Engineer: The target is a ubiquitin-like domain-containing protein from Bacteroidota, possibly just one domain of it: MADYNETSVINVIIRLMPGGDELDVELPLYSTGKEIIEELLNSDLVPRNDPQGNPYTYKLVSKDSGMEIVPEKSLHSLGVKAGNTLLMMPELVAGA

The starting binder is a nanobody: QVQLQESGGGLVQAGGSLRLSCAASGTGVNITRMGWYRQAPGKEREFVATIEADGTTNYADSVKGRFTISRDNAKNTVYLQMNSLKPEDTAVYYCAVWVKLPGPLDIPVIYWGQGTQVTVSS

Structure prediction before any mutation:
């Protein structure tokens, strides 16, 4: 039973956009983009709404590979390495 | 956000003692683990000691019996008492604190101090 649990961690940098603040975090290697985004939102580290009250949608993007950390895939499956930087960024809203 | 203030470094003769302190400040933070790492010139940063909120400690083999880590949870301050210092202990010592985010995942954010120089002369 090769459990994928929290003891398999990597250290990454999460850059909070657009402000640019950086966090050094230990992430479970098998955590998904969705889980990480939810954790950051629940920690009040980024705004949930724009100044007009409209909700943001966020995504994670690897600065190192340019790939989105898609909500349903793990850091492991996407090849994220220790020391990589993940950008936590609001998605562009179409048709403003 | 957490800010760290290290102190206590300096120059000391072999066999001497130093006590490092690191105070963490910030509002609404859940600090779980605190610790010390060190980096000698030309070497990678290496683990020295950690202490959990419940007082559980862990030490690198190279410092066991000589160094003692402790913490004051009310002050969010971690200490490293370094006795019987050797020239091999010369390094920049970095404070590290782990802050648990309040979400459903137990994701620690790690904050690092600026480092304080410890120099042990022979």
């Amino acid at each position: 039973m090769a459990d994928y649990n929290e003891t398999s961690v990597i250290n990454v940098i999460i850059r909070l956009m657009p402000g640019g603040d950086e966090l050094d975090v230990e992430l479970p290697l098998y955590s998904t983009g969705k889980e990480i985004i939810e954790e950051l939102l629940n920690s009040d580290l980024v705004p949930r709404n724009d100044p007009q009250g409209n909700p943001y949608t966020y995504k994670l993007v690897s600065k190192d590979s340019g790939m989105e950390i898609v909500p349903e895939k793990s850091l492991h499956s996407l090849g994220v390495k220790a020391g990589n930087t993940l950008l936590m960024m609001p998605e562009l809203v179409a048709g403003a | 956000q957490v800010q760290l203030q290290e102190s206590g470094g300096g120059l000391v003769q072999a066999g001497g003692s130093l006590r490092l302190s690191c105070a963490a400040s910030g509002t609404g933070v859940n600090i779980t683990r605190m610790g010390w790492y060190r980096q000698a010139p030309g070497k990678e940063r290496e683990f020295v000691a950690t202490i959990e909120a419940d007082g559980t400690t862990n030490y690198a083999d190279s410092v066991k019996g000589r160094f003692t880590i402790s913490r004051d949870n009310a002050k969010n301050t971690v200490y490293l008492q370094m006795n019987s210092l050797k020239p091999e202990d010369t390094a920049v010592y970095y404070c590290a604190v782990w802050v648990k985010l309040p979400g459903p995942l137990d994701i620690p954010v790690i904050y690092w101090g600026q480092g304080t120089q410890v120099t042990v002369s022979s």

Where do they meet?

Analyst: All structures and binding effects described here are predicted rather than measured. Numbering is sequential along each chain, without an antibody scheme.

The binder mainly uses its CDR3 loop. Its Pro108 and Ile110 pair backbone to backbone with Glu26 and Asp24 on a target strand, while its Trp98 and framework Trp112 hydrogen-bond to those same residues, respectively. Binder residues 101 to 105 lie along a target helix carrying Glu35, Glu39 and Ser43, and binder Ile107 touches both strand and helix.

Engineer: With that design as the reference, what does V109T do in the first round?

Analyst: The predicted effect is negative. Binder Val109 rests against target Leu23 and Val25, whereas the threonine variant cannot be placed reliably. Threonine has nearly the same shape but swaps a methyl for a hydroxyl, which probably suits these nonpolar neighbours less well.

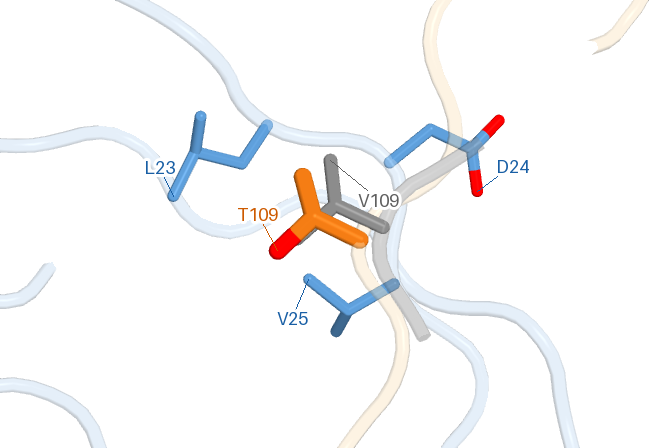
V109T near target Leu23, Asp24 and Val25, with the old side chain gray, the new one orange and target residues blue. Only one of the repeated predictions is pictured each time, with dashes for its possible hydrogen bonds; some don't hold up in repeat predictions, and the text doesn't count them.

Engineer: What about G103L with I110V?

Analyst: The pair is predicted to be damaging. In the reference, the Gly103 backbone hydrogen-bonds to target Glu39, and Ile110 lies against target Asp24 and Glu26. The variant's position is uncertain. Losing glycine's flexibility or shortening the isoleucine could each be responsible.

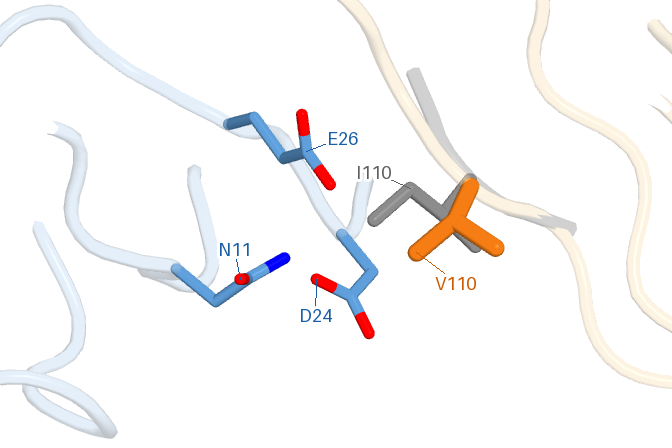
I110V laid onto the earlier design's pose, with target Asn11, Asp24 and Glu26.

Engineer: How does D106N fare?

Analyst: It is predicted to be advantageous and joins the reference. Binder Asp106 has no consistent target contact, but Asn106 makes a backbone hydrogen bond to target Glu39. Neighbouring Ile107 gains one too, and also reaches target Val25. Removing a negative charge plausibly lets the loop settle closer to this acidic surface.

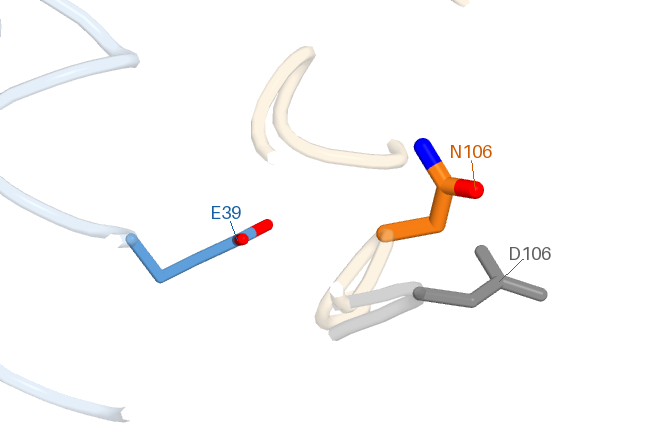
D106N beside target Glu39.

Engineer: And I107L together with V109I?

Analyst: Their predicted effect is negative, so neither is kept. Binder Leu107 retains the isoleucine's contacts and adds target Pro28, while Ile109 keeps target Leu23 but loses Val25. Shape seems to matter even among similar hydrophobic residues, though the cost cannot be assigned to either mutation.

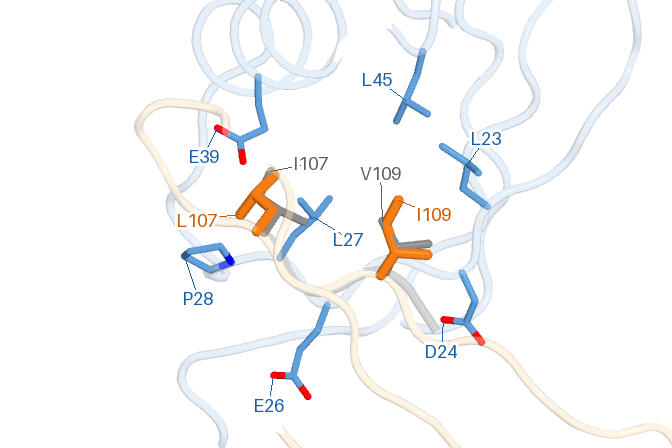
I107L and V109I among target residues including Leu23, Leu27, Pro28 and Glu39.

Engineer: What happens with I107P?

Analyst: It is predicted to be severely damaging. Binder Ile107 sits against target Val25, Leu27 and Glu39, with a backbone hydrogen bond to that glutamate. With proline, no dependable arrangement emerges. Proline lacks an amide hydrogen and restricts the backbone, so it may disrupt both the bond and the packing.

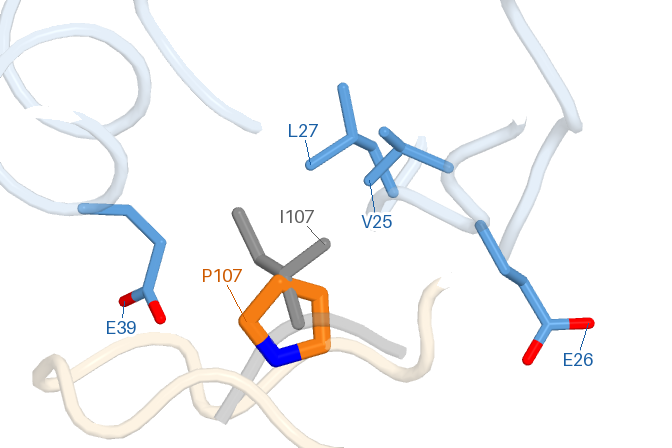
I107P with target Val25, Glu26, Leu27 and Glu39.

Engineer: What does V109F give?

Analyst: A strongly negative predicted effect. The valine's fit against target Leu23 and Val25 gives way to a complex too uncertain to interpret. Alongside the threonine result, this suggests that the spot needs something both nonpolar and small.

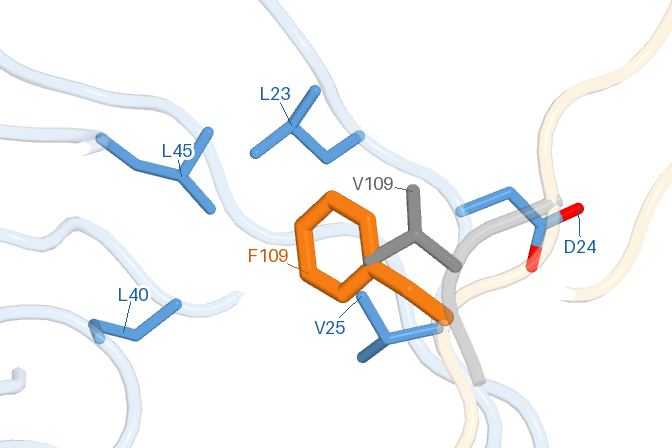
V109F near target Leu23, Asp24, Val25, Leu40 and Leu45.

Engineer: How about P102L?

Analyst: It is predicted to be tolerated, with no real gain, so the reference keeps proline. Binder Pro102 leans on target Ser43. Leucine instead touches Asn42 and makes a backbone hydrogen bond to Ser43, while binder Leu105 picks up target Ser31. The two arrangements appear about equivalent.

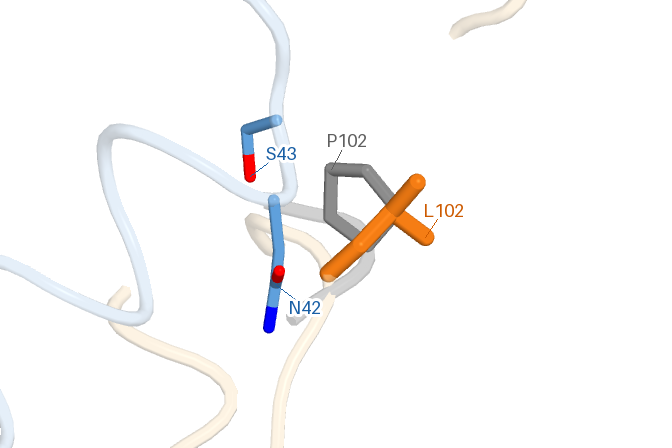
P102L beside target Asn42 and Ser43.

Engineer: What does the round with I110M show?

Analyst: Methionine is predicted to be damaging. It preserves the isoleucine's backbone pairing and packing with target Asp24, but binder Trp98 loses its hydrogen bond to target Glu26. Isoleucine's branching near the backbone favours a strand shape, and flexible methionine may support this region less well.

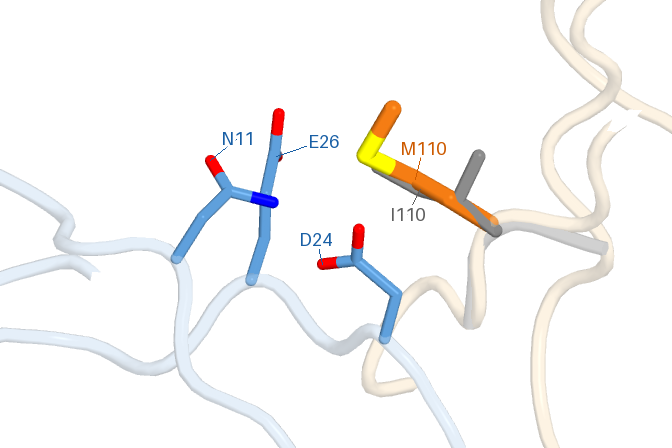
I110M with target Asn11, Asp24 and Glu26.

Engineer: And P104Y?

Analyst: Here the predicted effect is negative, and proline stays. Either residue only grazes target Glu39 and Asn42, so the contacts do not explain the decline.

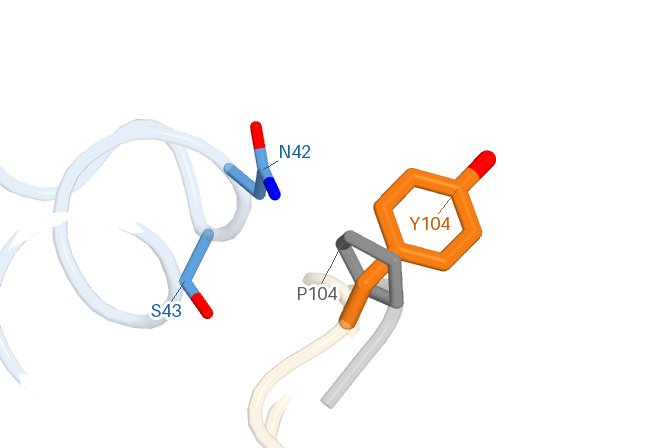
P104Y near target Asn42 and Ser43, with the old binder laid onto the new pose.

Engineer: What comes of combining G103S and I110T?

Analyst: The combination is predicted to be highly damaging. The reference holds target Glu39 through Gly103 and target Asp24 through Ile110, but the variant has no trustworthy placement. Threonine is branched like isoleucine, so branching alone does not protect this pair, although the serine could equally be the cause.

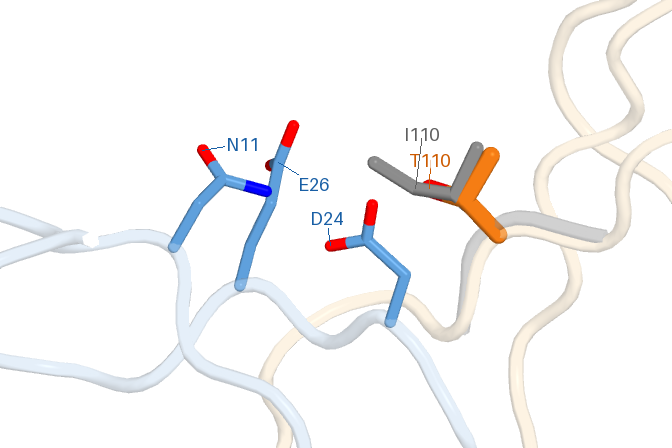
I110T laid onto the earlier design's pose, beside target Asn11, Asp24 and Glu26.

Engineer: How do L101F and N106R do together?

Analyst: Their predicted effect is sharply negative. Binder Leu101 contacts target Glu39, Ser43 and Leu45, and the Asn106 backbone bonds to Glu39. Where the replacements sit is unresolved. Arginine might seem suited to an acidic target, but added bulk at either position may upset the loop.

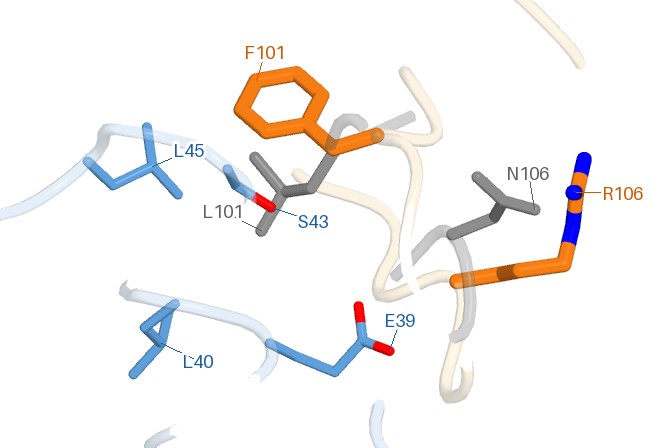
L101F and N106R with target Glu39, Leu40, Ser43 and Leu45.

Engineer: What about L105R plus I107N?

Analyst: They are predicted to be very damaging. Binder Leu105 lies along target Glu35 and Glu39, and Ile107 covers target Val25 and Leu27, while the variant yields no reliable complex. Putting polar groups in place of both hydrophobic side chains probably costs more than any charge attraction returns.

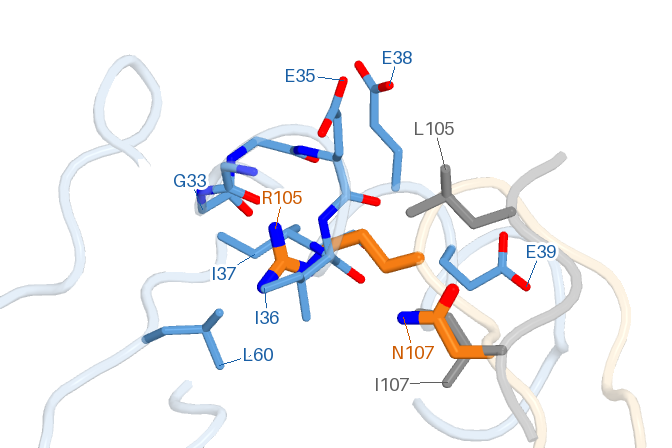
L105R and I107N laid onto the earlier design's pose, near target residues including Glu35, Ile36 and Glu39.

Engineer: The reference still carries only D106N. What does P108L do to it?

Analyst: The predicted effect is strongly positive, making this the new reference. Like proline, Leu108 rests on target Glu26 and pairs with its backbone. The difference appears nearby, where binder Arg33 in CDR1 gains a salt bridge to Glu26. Meanwhile, the binder loses the hydrogen bonds from Trp98 to Glu26 and from Asn106 to Glu39, plus Ile107's contact with Val25. A less constrained backbone may permit a charge pairing that outweighs those losses.

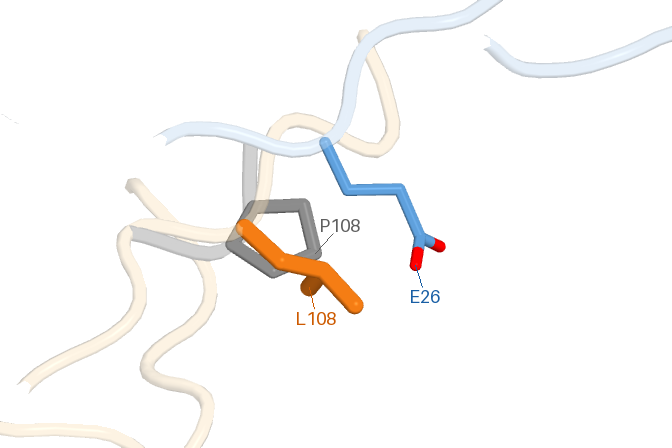
P108L beside target Glu26.

Engineer: How does L101G compare with that?

Analyst: It is predicted to be tolerated, but is not carried forward. Binder Leu101 touches target Ser43 and Leu45, whereas glycine merely brushes Glu39 and Ser43. Its neighbours may compensate: Pro102 reaches target Asn42, and Leu105 gains target Pro28 and Ser31, though it loses its backbone bond to Glu39.

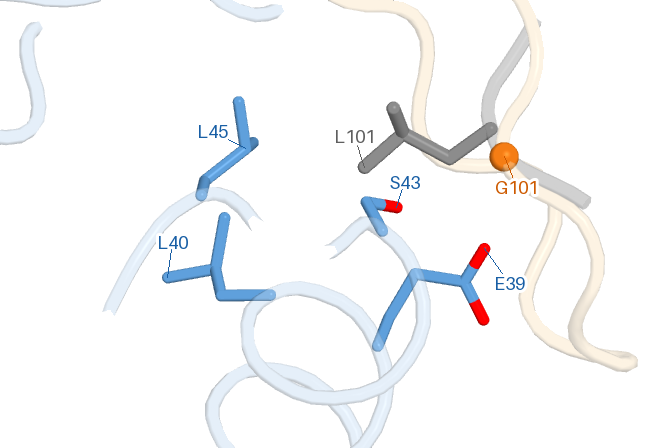
L101G with target Glu39, Leu40, Ser43 and Leu45.

Engineer: And W98Y?

Analyst: The predicted effect is neutral, so tryptophan remains. Binder Trp98 now hardly meets target Glu26, and the same holds for tyrosine, which may be why the swap matters little. Elsewhere, binder Leu105 gains target Pro28, Ser31 and Ile36, while binder Val109 loses target Val25.

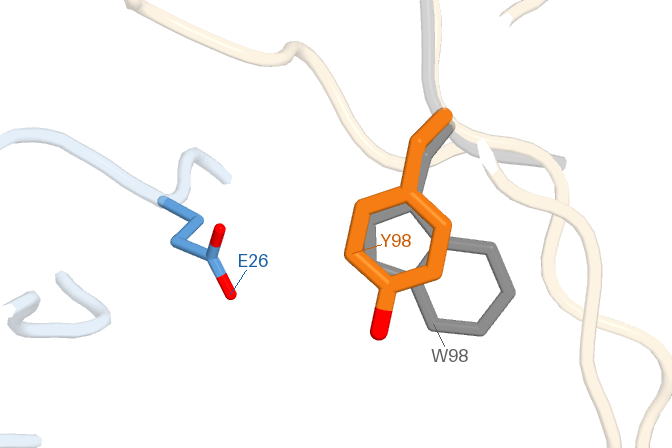
W98Y near target Glu26.

Engineer: What happens in the round with P104H?

Analyst: Histidine is predicted to be tolerated, leaving the reference unchanged. It makes a backbone hydrogen bond to target Glu39, which proline only skims, yet brings no net benefit. Why it fares differently from tyrosine is unclear, and the two are compared with different references.

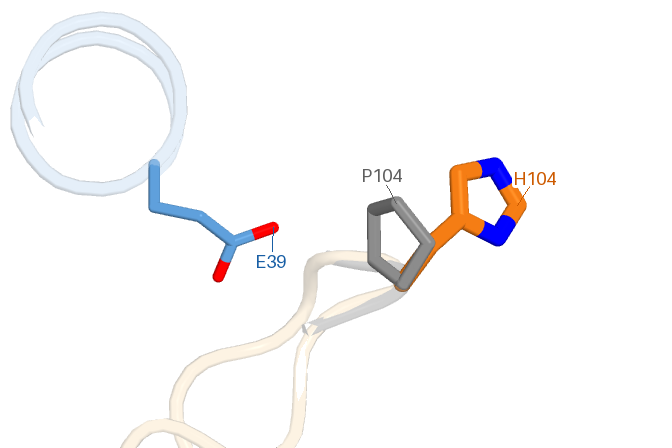
P104H beside target Glu39.

Engineer: What about G103K with V109Y?

Analyst: Together they have a strongly negative predicted effect. Binder position 103 trades its backbone bond to target Glu39 for a hydrogen bond to the Ser43 backbone. Where Val109 touches target Val25, Tyr109 lies against Leu23 and Asp21 and hydrogen-bonds to the latter. Binder Ile107 regains Val25, but Leu105 loses its bond to Glu39. The larger residues may pull the loop out of alignment with the helix.

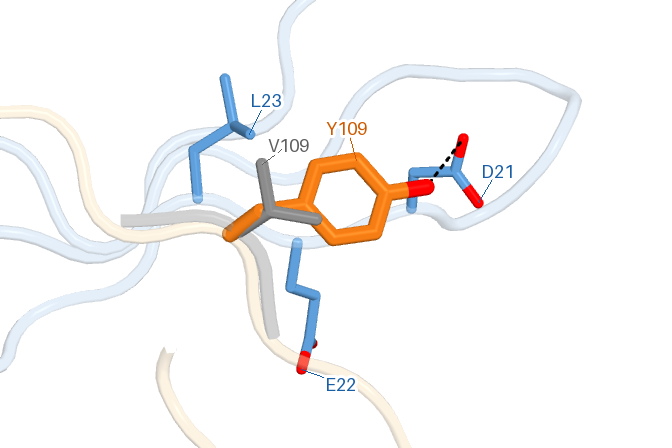
V109Y near target Asp21, Glu22 and Leu23, with the old binder laid onto the new pose.

Engineer: And N30D with I107F?

Analyst: This pair is predicted to be advantageous, and both enter the reference. Binder Ile107 touches target Leu27 and Glu39, while Phe107 also reaches Ile14, Val25, Ile36 and Leu40. Binder Leu101 gains target Glu39, Leu105 gains target Pro28 and Ser31, and Val109 loses target Val25. Position 30, in CDR1, has no lasting contact either way. The ring filling a hydrophobic groove between strand and helix is the likely explanation, but no variant isolates it.

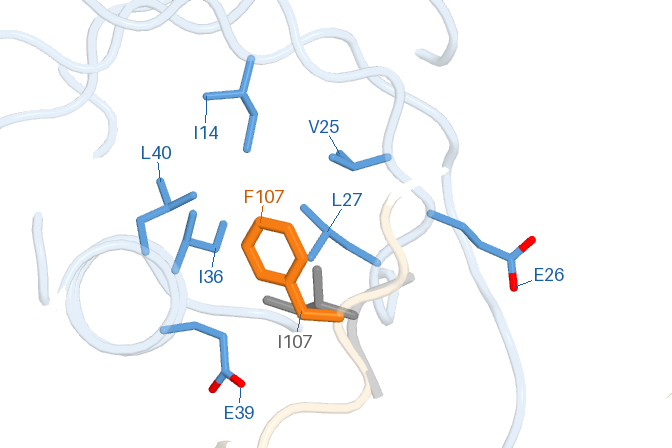
I107F among target Ile14, Val25, Glu26, Leu27, Ile36, Glu39 and Leu40.

Engineer: Which design comes out best overall?

Analyst: The one carrying N30D, D106N, I107F and P108L, which is predicted to be far better than the start and has a confidently modelled interface: QVQLQESGGGLVQAGGSLRLSCAASGTGVDITRMGWYRQAPGKEREFVATIEADGTTNYADSVKGRFTISRDNAKNTVYLQMNSLKPEDTAVYYCAVWVKLPGPLNFLVIYWGQGTQVTVSS

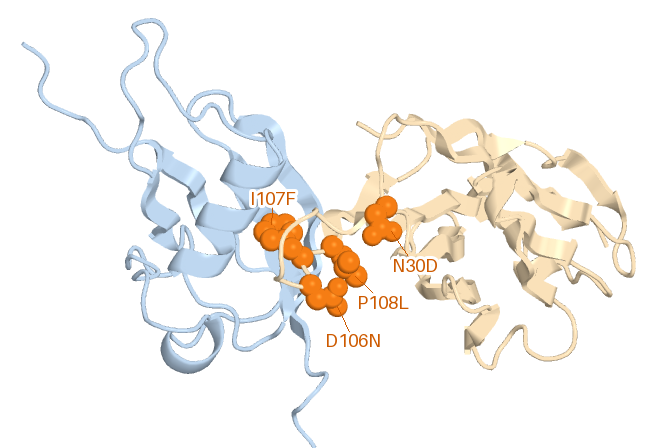
The whole final complex, with the target pale blue, the binder pale orange and side chains that differ from the start as orange spheres.

Engineer: So what does this target want from a binder?

Analyst: The predictions favour a CDR3 that pairs with the target strand and fills the groove beside it. On the binder, that means leucine over proline at 108, isoleucine at 110, a small nonpolar valine at 109, and a large hydrophobic residue at 107, where phenylalanine does best in company with N30D.

Around that core, they favour partners for the target's acidic residues: Arg33 for Glu26, Trp112 for Asp24 and the Gly103 backbone for Glu39, with Leu105 along the helix and neutral asparagine over aspartate at 106. Binder positions 98, 101, 102 and 104 each accept a substitution without benefit.

They disfavour proline at 107, threonine or aromatic bulk at 109, methionine at 110 and tyrosine at 104. Replacing Gly103, making 105 and 107 polar, or combining Phe101 with Arg106 also looks unfavourable, though that evidence comes only from paired mutations.